The starting design was a 115-residue nanobody directed at an acyl carrier protein from Micromonospora.

Target sequence: MPEHPTHPLLTVANFVEVFETCYRSVTRIDRSVAPTDRLQDLRIDSLHLMEILVALEEHYRIRLVDNEEVARVESVSELHHLVAQQLDERAEAA

Starting nanobody: QVQLVESGGGLVQAGGSLRLSCAASGFTFRHSIMYWYRQAPGKEREWVAAITSRGGIKEYADSVKGRFTISRDNAKNTVYLQMNSLKPEDTAVYYCYVDYVGEYWGQGTQVTVSA

Predicted complex (target, then binder):
């Protein structure tokens, strides 16, 4: 899973690095990802997406898979915003 | 159209304080992560701070931790950077930034810290 982020937790660069790591781990495809990339254009099926979401949950220690808004996420950037919302909710519970 | 307008920069002596503001419009501010960046002469733009949409998490570059505080007022669509214990190396143009359906930067506000 994502083991060596080189950027601060909330930055766009950090999220892209984490996402690329999760994507590569799940799909075995080594490619660059931009924040504006659409998930449908990353050549992943529903199983791949679910596995990437679980990896993100583990990295950020948040809940994503059961979140209703996941179905409406279309881009890498939108996924970042949803992750950030879950981080906010986790912080508020503390 | 997304607009980010910084203000509050100026000249200050080392050890002093400044509060920067960034007025935002043209997007759903209350749902966005907001960021401050800075660029010193001859250097690349560097990240300074980030704040989640409700302010539950704030993050800082190592060089400013303990001295700078990011905050936001969602009713006023404004993000702030309180800068205390300023050092000459904090001299830079400070930029507000958002990635919301594209990348957007403010015009920047100059902060100059004299020895």
């Amino acid at each position: 899973m994502p083991e060596h982020p080189t950027h601060p937790l909330l930055t766009v660069a950090n999220f892209v690095e984490v996402f690329e790591t999760c994507y590569r781990s799940v799909t075995r495809i080594d490619r660059s990802v931009a924040p504006t990339d659409r998930l449908q254009d990353l050549r992943i099926d529903s199983l791949h997406l679910m596995e990437i979401l679980v990896a993100l949950e583990e990295h950020y220690r948040i809940r994503l898979v059961d979140n209703e808004e996941v179905a409406r996420v279309e881009s890498v950037s939108e996924l970042h915003h949803l992750v950030a919302q879950q981080l906010d909710e986790r912080a508020e519970a503390a | 159209q997304v607009q980010l307008v910084e203000s509050g920069g100026g000249l200050v002596q080392a050890g002093g304080s400044l509060r920067l503001s960034c007025a935002a419009s043209g997007f759903t501010f209350r749902h966005s992560i907001m960021y401050w960046y800075r660029q010193a002469p001859g250097k690349e733009r560097e990240w300074v701070a980030a704040i989640t949409s409700r302010g539950g998490i704030k993050e800082y570059a190592d060089s400013v931790k303990g001295r700078f505080t990011i905050s936001r007022d969602n009713a006023k669509n404004t993000v702030y950077l309180q800068m205390n214990s300023l050092k000459p190396e904090d001299t830079a143009v400070y930029y507000c930034y958002v990635d919301y359906v594209g990348e957007y930067w403010g015009q920047g506000t100059q902060v100059t810290v004299s020895a």

Residues are numbered sequentially along each chain, not by an antibody scheme. All structures were generated by modelling, and all effects on binding were predicted from them rather than measured.

The nanobody sat across a loop near the target's N-terminus and a helix near its C-terminus. Binder residues Tyr35, Trp47, Ala50 and Glu59 met the loop, from Pro8 to Thr11. On the helix, the binder's CDR2 loop gathered around target Asp88 and reached Glu92, while Ile33 of CDR1 lay against His80, His81 and Ala84. In CDR3, Asp99 and Tyr100 also met target His81. Each step edited the best design so far and was compared with it.

## Step 1: aspartate 99 to phenylalanine

Binder Asp99 rested against target Val12, and its backbone hydrogen-bonded to His81. With phenylalanine installed, the binder was predicted to be inferior, and the edit was dropped. No reliable binding pose emerged, so the cause is uncertain, but a large ring may fit poorly in this partly polar spot.

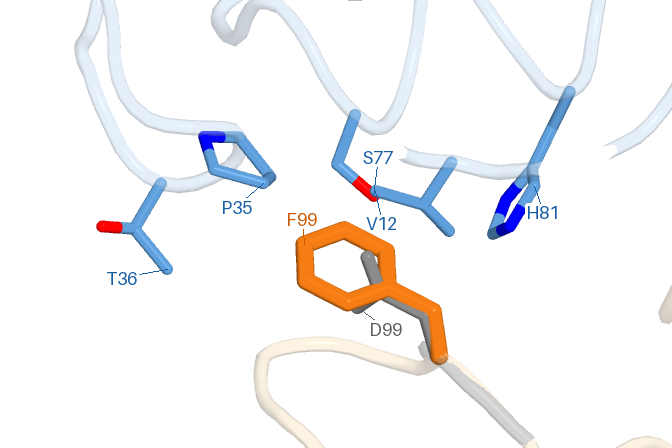
Aspartate 99 to phenylalanine, overlaid on the earlier pose near Val12, Ser77 and His81, with the old side chain gray, the new one orange and target residues blue. Dashes in these pictures mark polar contacts in a single prediction; the text counts only contacts that most of the models share.

## Step 2: glycine 56 to phenylalanine

Gly56, in CDR2, offered only a backbone hydrogen bond to target Asp88. Phenylalanine greatly boosted predicted binding and was carried forward. The backbone bond survived, and the ring lay against Asp88 and Glu92. It probably covered helix surface that glycine had left bare, since even acidic side chains have methylene groups on which a ring can rest.

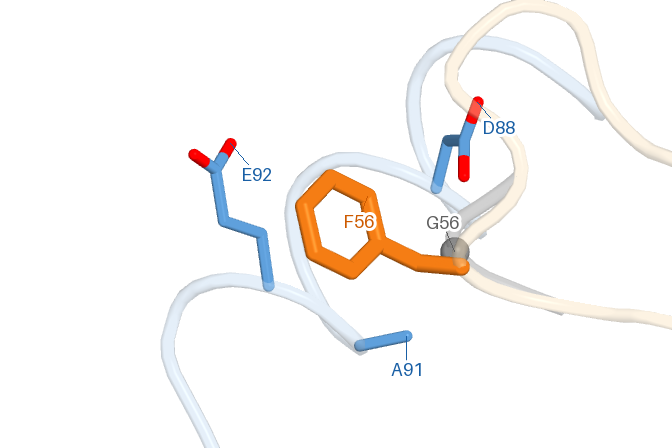
Glycine 56 to phenylalanine, with target Asp88, Ala91 and Glu92.

## Step 3: tyrosine 100 to leucine

Tyr100, in CDR3, made no consistent contact with the target in the current model. The leucine variant was expected to bind more weakly than the best design so far and was set aside. Its backbone hydrogen-bonded to target Ser77, but binder Tyr35 lost contact with Thr11. A small shift across the interface may have cost more than the new bond supplied.

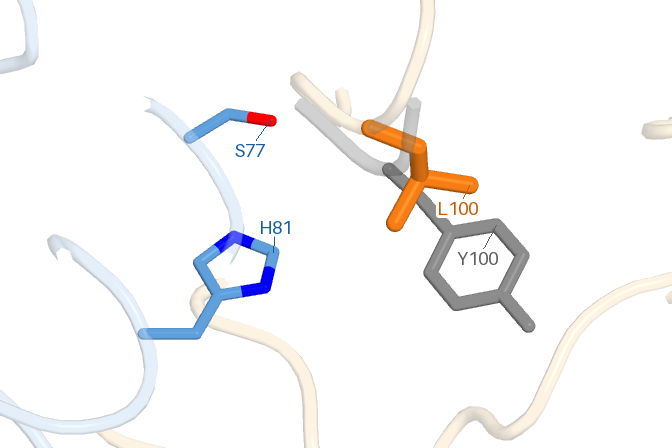
Tyrosine 100 to leucine, with target Ser77 and His81.

## Step 4: threonine 52 to valine

Binder Thr52 touched target Leu10 and Asp88 and hydrogen-bonded to the latter. For valine the prediction was far worse, and threonine stayed. The variant could not be placed reliably on the target. Valine has nearly the same shape as threonine but a methyl in place of the hydroxyl, which suggests that the hydrogen bond mattered.

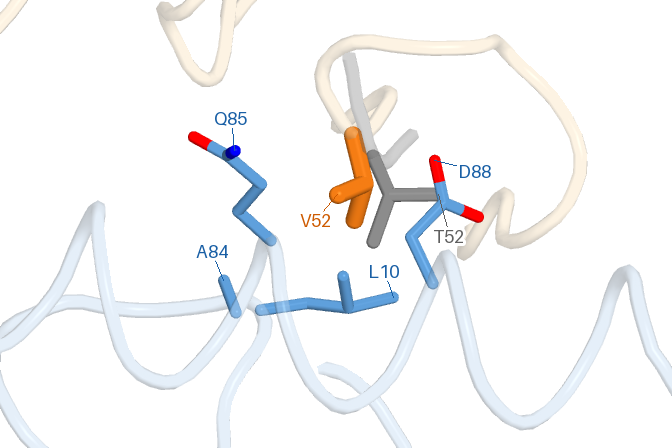
Threonine 52 to valine, with target Leu10, Ala84, Gln85 and Asp88.

## Step 5: isoleucine 57 to valine

Binder Ile57 lay against a hydrophobic patch formed by target Leu10, Leu87 and Ala91. With valine installed, the binder was modelled as superior and became the best design so far. Val57 kept both leucines but no longer reached Ala91. A lost contact does not explain a gain, although the shorter side chain may have fitted more easily beside the binder's Phe56.

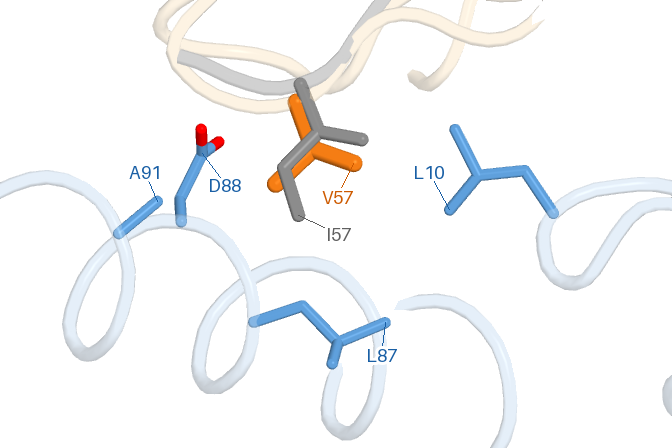
Isoleucine 57 to valine, with target Leu10, Leu87, Asp88 and Ala91.

## Step 6: glycine 55 to arginine

Binder Gly55 only grazed target Asp88. Arginine severely impaired predicted binding and was rejected. No dependable pose was found, even though a positive charge might seem suited to this acidic region. Glycine can adopt backbone angles that are difficult for other residues, and the CDR2 turn may have relied on that freedom.

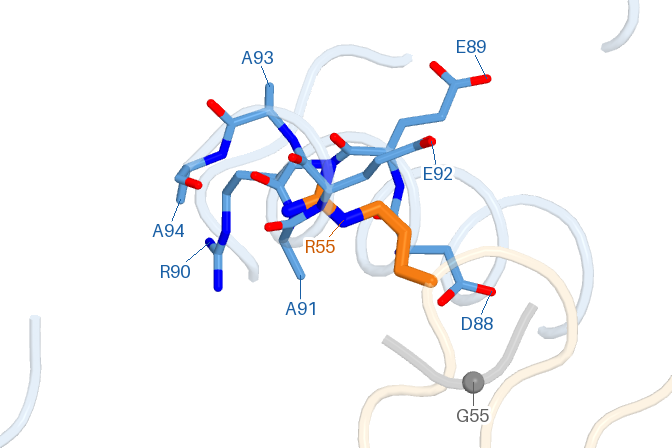
Glycine 55 to arginine, overlaid on the earlier pose beside target residues Asp88 to Ala94.

## Step 7: glutamate 59 to phenylalanine and tyrosine 97 to arginine

Binder Glu59 ran along target Pro8, Leu9 and Leu10, hydrogen-bonding to the backbone of both leucines, while Tyr97 just brushed Val12. The double variant was computed to bind far more weakly, and neither edit was kept. Its position on the target was unresolved. Phenylalanine cannot reproduce the glutamate's hydrogen bonds, but this step could not separate the effects of the two edits.

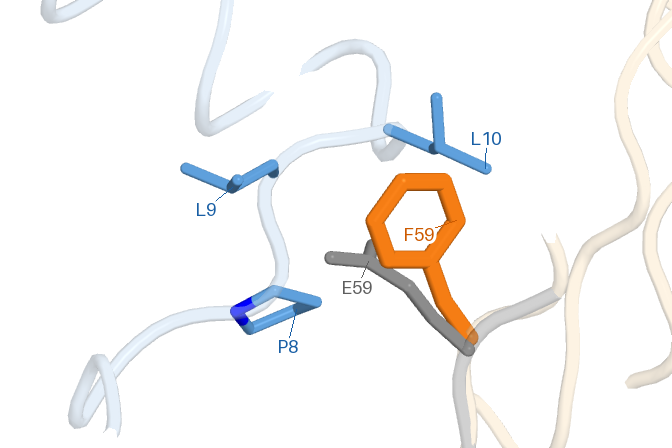
Glutamate 59 to phenylalanine, overlaid on the earlier pose beside target Pro8, Leu9 and Leu10.

## Step 8: phenylalanine 56 to asparagine

Binder Phe56 covered target Asp88 and Glu92 and bonded to Asp88 through its backbone. The forecast for asparagine was much worse, so phenylalanine remained. No convincing complex was obtained. A small polar amide probably could not replace the broad face of the ring.

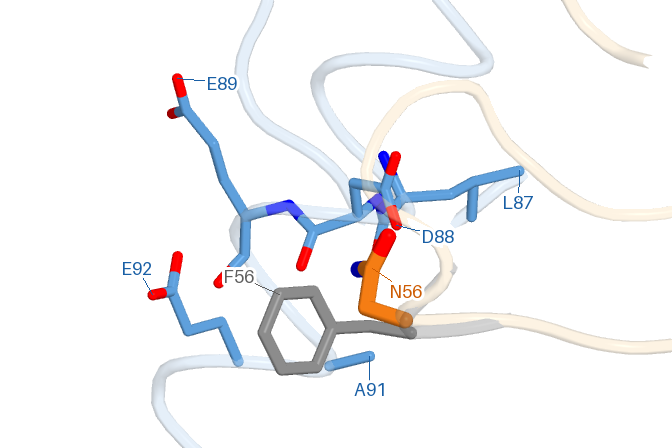
Phenylalanine 56 to asparagine, overlaid on the earlier pose near target Asp88, Ala91 and Glu92.

## Step 9: histidine 31 to lysine and arginine 54 to lysine

Binder His31 made glancing contact with target Gln85. Arg54 formed a salt bridge with Glu92 and a backbone hydrogen bond to Asp88. With both lysines installed, the binder was predicted to be superior, and both were carried forward. Lys54 preserved the arginine's interactions and also leaned against Asp88, while Lys31 only skimmed His81. A closer fit at position 54 or extra positive charge near an acidic target could have helped, but neither edit can be credited alone.

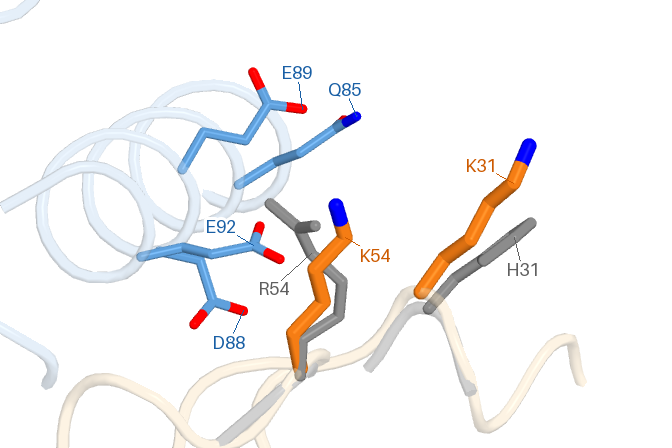
Arginine 54 to lysine and histidine 31 to lysine, with target Gln85, Asp88, Glu89 and Glu92.

## Step 10: aspartate 99 to histidine

Binder Asp99 now hydrogen-bonded to target Ser77, in addition to its contacts with Val12 and His81. Histidine weakened predicted binding and was not retained. Yet His99 touched Val12, Ser77, His80 and His81 and hydrogen-bonded to Ser77 and His80. Its backbone bond moved from His81 to Ser77, and the backbone of binder Ile33 bonded to His81. These richer contacts do not explain the loss, though both rings tried here fared poorly, hinting that a small acid suits a site beside target histidines.

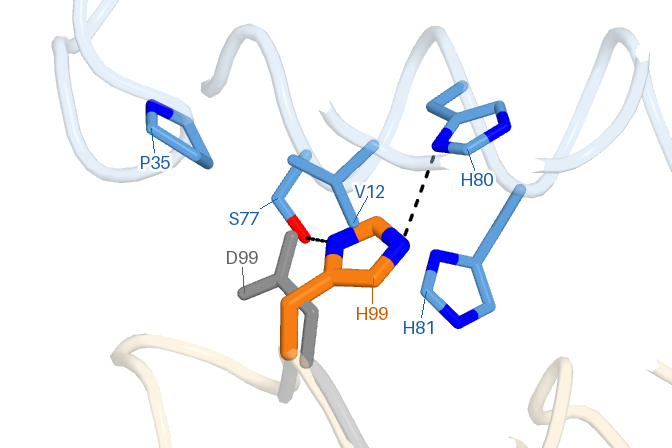
Aspartate 99 to histidine, with target Val12, Ser77, His80 and His81.

## Step 11: phenylalanine 56 to asparagine

In the design carrying the lysines, Phe56 reached target Ala91 as well as Asp88 and Glu92. The asparagine variant was expected to bind far more weakly and was discarded. As in step 8, it had no trustworthy pose. Since glycine had also fared much worse than phenylalanine, the ring's coverage of the helix seemed to be what counted.

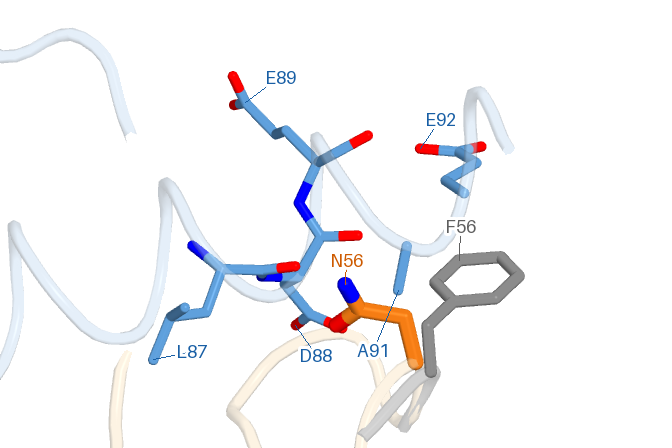
Phenylalanine 56 to asparagine, overlaid on the earlier pose near target Leu87, Asp88, Ala91 and Glu92.

## Step 12: glutamate 59 to tyrosine

Binder Glu59 still lay along the target loop, bonded to the backbone of Leu9 and Leu10. Tyrosine, introduced alone, was predicted to be far worse and was dropped. The model gave no secure placement. Although tyrosine can hydrogen-bond, its lone hydroxyl on a rigid ring is probably a poor substitute for a carboxylate facing backbone amides.

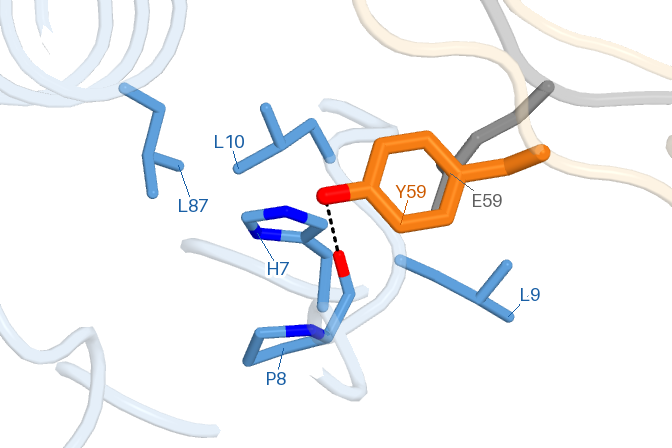
Glutamate 59 to tyrosine, overlaid with target His7, Pro8, Leu9, Leu10 and Leu87.

## Step 13: threonine 52 to lysine

Binder Thr52 sat between target Leu10 and Asp88, hydrogen-bonded to the aspartate. With lysine installed, the binder was computed to be greatly inferior, and threonine was kept. No credible pose resulted. Lysine could in principle pair with Asp88, but it was probably too long for this space. Together with valine, it suggested a need for both small size and a hydroxyl.

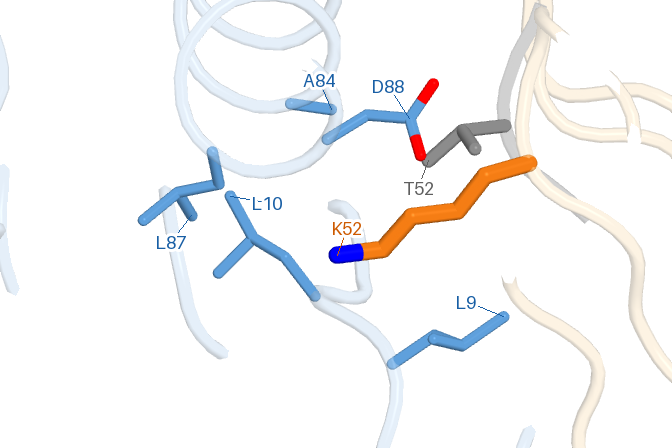
Threonine 52 to lysine, with target Leu9, Leu10, Ala84, Leu87 and Asp88.

## Step 14: lysine 54 to histidine

Binder Lys54 lay against target Asp88, bonded to it through the backbone and formed a salt bridge with Glu92. Histidine reduced predicted binding, so lysine stayed. His54 kept the backbone bond and added a side-chain hydrogen bond to Asp88, but the salt bridge disappeared. Shorter and mostly uncharged, histidine apparently could not serve Glu92 as lysine and arginine had.

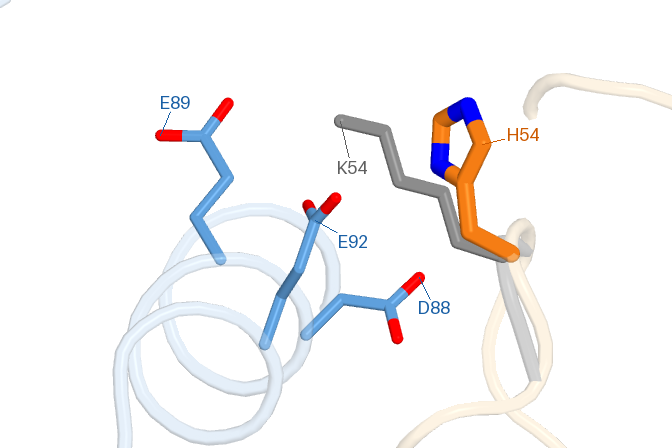
Lysine 54 to histidine, with target Asp88, Glu89 and Glu92.

## Step 15: isoleucine 33 to leucine

Binder Ile33 rested on target His80, His81 and Ala84. The leucine variant was expected to bind about as strongly as the best design so far, which was left unchanged. Leu33 kept His80 and Ala84 and exchanged His81 for Leu10. The two isomers probably buried a similar amount of surface.

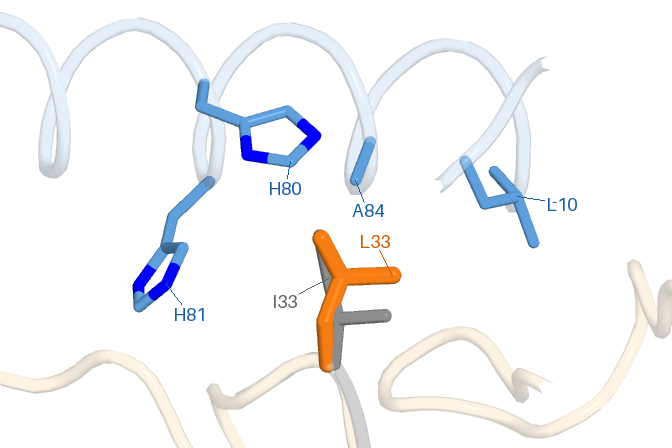
Isoleucine 33 to leucine, with target Leu10, His80, His81 and Ala84.

## Step 16: glutamate 59 to isoleucine

Binder Glu59 combined close contact with target Pro8, Leu9 and Leu10 with hydrogen bonds to the loop's backbone. The prediction for isoleucine was far worse, and it was rejected. The variant found no well-defined pose. A hydrophobic residue might seem a natural partner for proline and leucine, but every replacement tried here removed the carboxylate, pointing to the backbone bonds as the important feature.

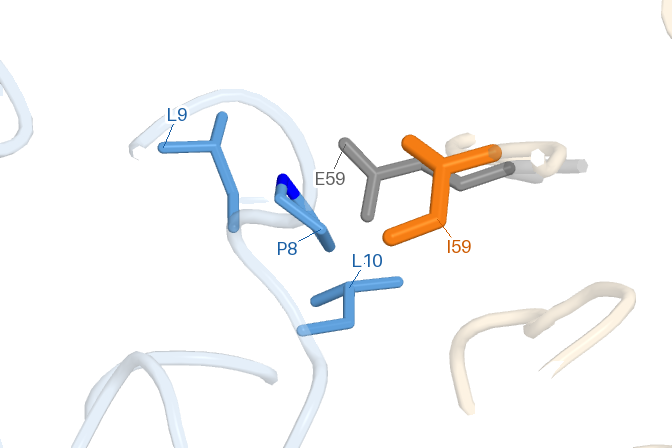
Glutamate 59 to isoleucine, overlaid with target Pro8, Leu9 and Leu10.

## Step 17: tyrosine 100 to leucine

Binder Tyr100 now lightly brushed target His81. With leucine installed, the binder was predicted to be superior and became the best design so far. Leu100 itself hardly met His81, but neighboring Val101 gained contacts with target Thr36, Ser77 and Glu78, while binder Ile33 lost His81. The benefit was probably indirect, arising from a resettling of CDR3. The same edit had hurt in step 3, before the edits at positions 31, 54 and 57, so its effect appeared to depend on the surrounding design.

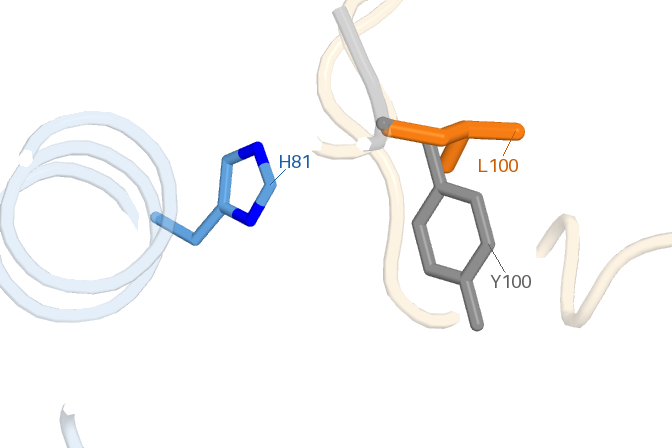
Tyrosine 100 to leucine, with target His81.

## Step 18: threonine 52 to lysine

In the design carrying Leu100, Thr52 still touched target Leu10 and hydrogen-bonded to Asp88. Lysine sharply impaired predicted binding and was not kept. Again no reliable pose emerged, suggesting that the edit in CDR3 had done nothing to make room for a long side chain here.

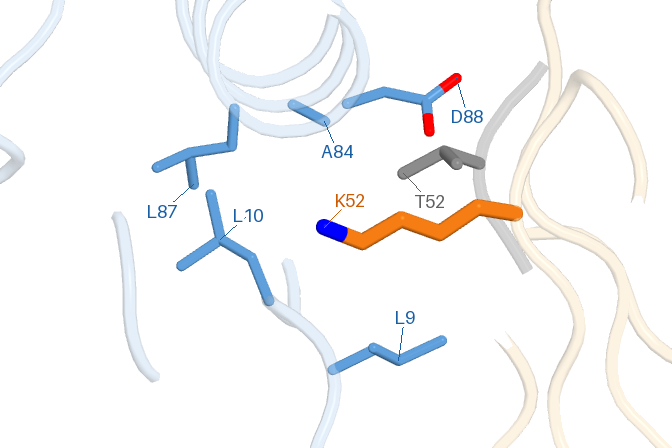
Threonine 52 to lysine, with target Leu9, Leu10, Ala84, Leu87 and Asp88.

## The final design and what the target favors

The best design overall came from step 17. It carried histidine 31 to lysine, arginine 54 to lysine, glycine 56 to phenylalanine, isoleucine 57 to valine and tyrosine 100 to leucine. Its interface was modelled with confidence, and it was predicted to bind far better than the starting nanobody.

Final nanobody: QVQLVESGGGLVQAGGSLRLSCAASGFTFRKSIMYWYRQAPGKEREWVAAITSKGFVKEYADSVKGRFTISRDNAKNTVYLQMNSLKPEDTAVYYCYVDLVGEYWGQGTQVTVSA

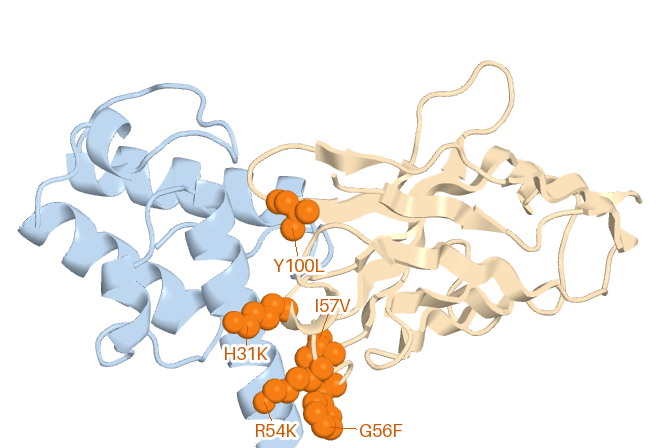
The whole final complex, with the target pale blue, the binder pale orange and the side chains that differ from the start as orange spheres.

The predictions favor a binder that holds both the target's Asp88 and its loop around Leu10. Asp88 is met by the hydroxyls of binder Thr52 and Ser53 and by the CDR2 backbone. Beside them, the preferred residues are a long cation at position 54 for target Glu92, an aromatic ring at 56 over Asp88, Ala91 and Glu92, and a compact hydrophobe at 57 against Leu10 and Leu87. The target loop calls for glutamate at binder position 59 to bond with its backbone, supported by Tyr35, Trp47 and Ala50. Toward target His80 and Ala84, position 33 accepts isoleucine or leucine. Aspartate is favored at 99, and leucine at 100 only in a setting where Val101 can reach the target.

The predictions argue against losing the hydroxyl or adding length at 52, putting arginine in place of Gly55, giving up the charge at 54 or the ring at 56, and placing rings at 99. Aromatic or aliphatic residues at 59 are also best avoided, because the target's backbone there appears to need a polar partner despite the hydrophobic side chains around it.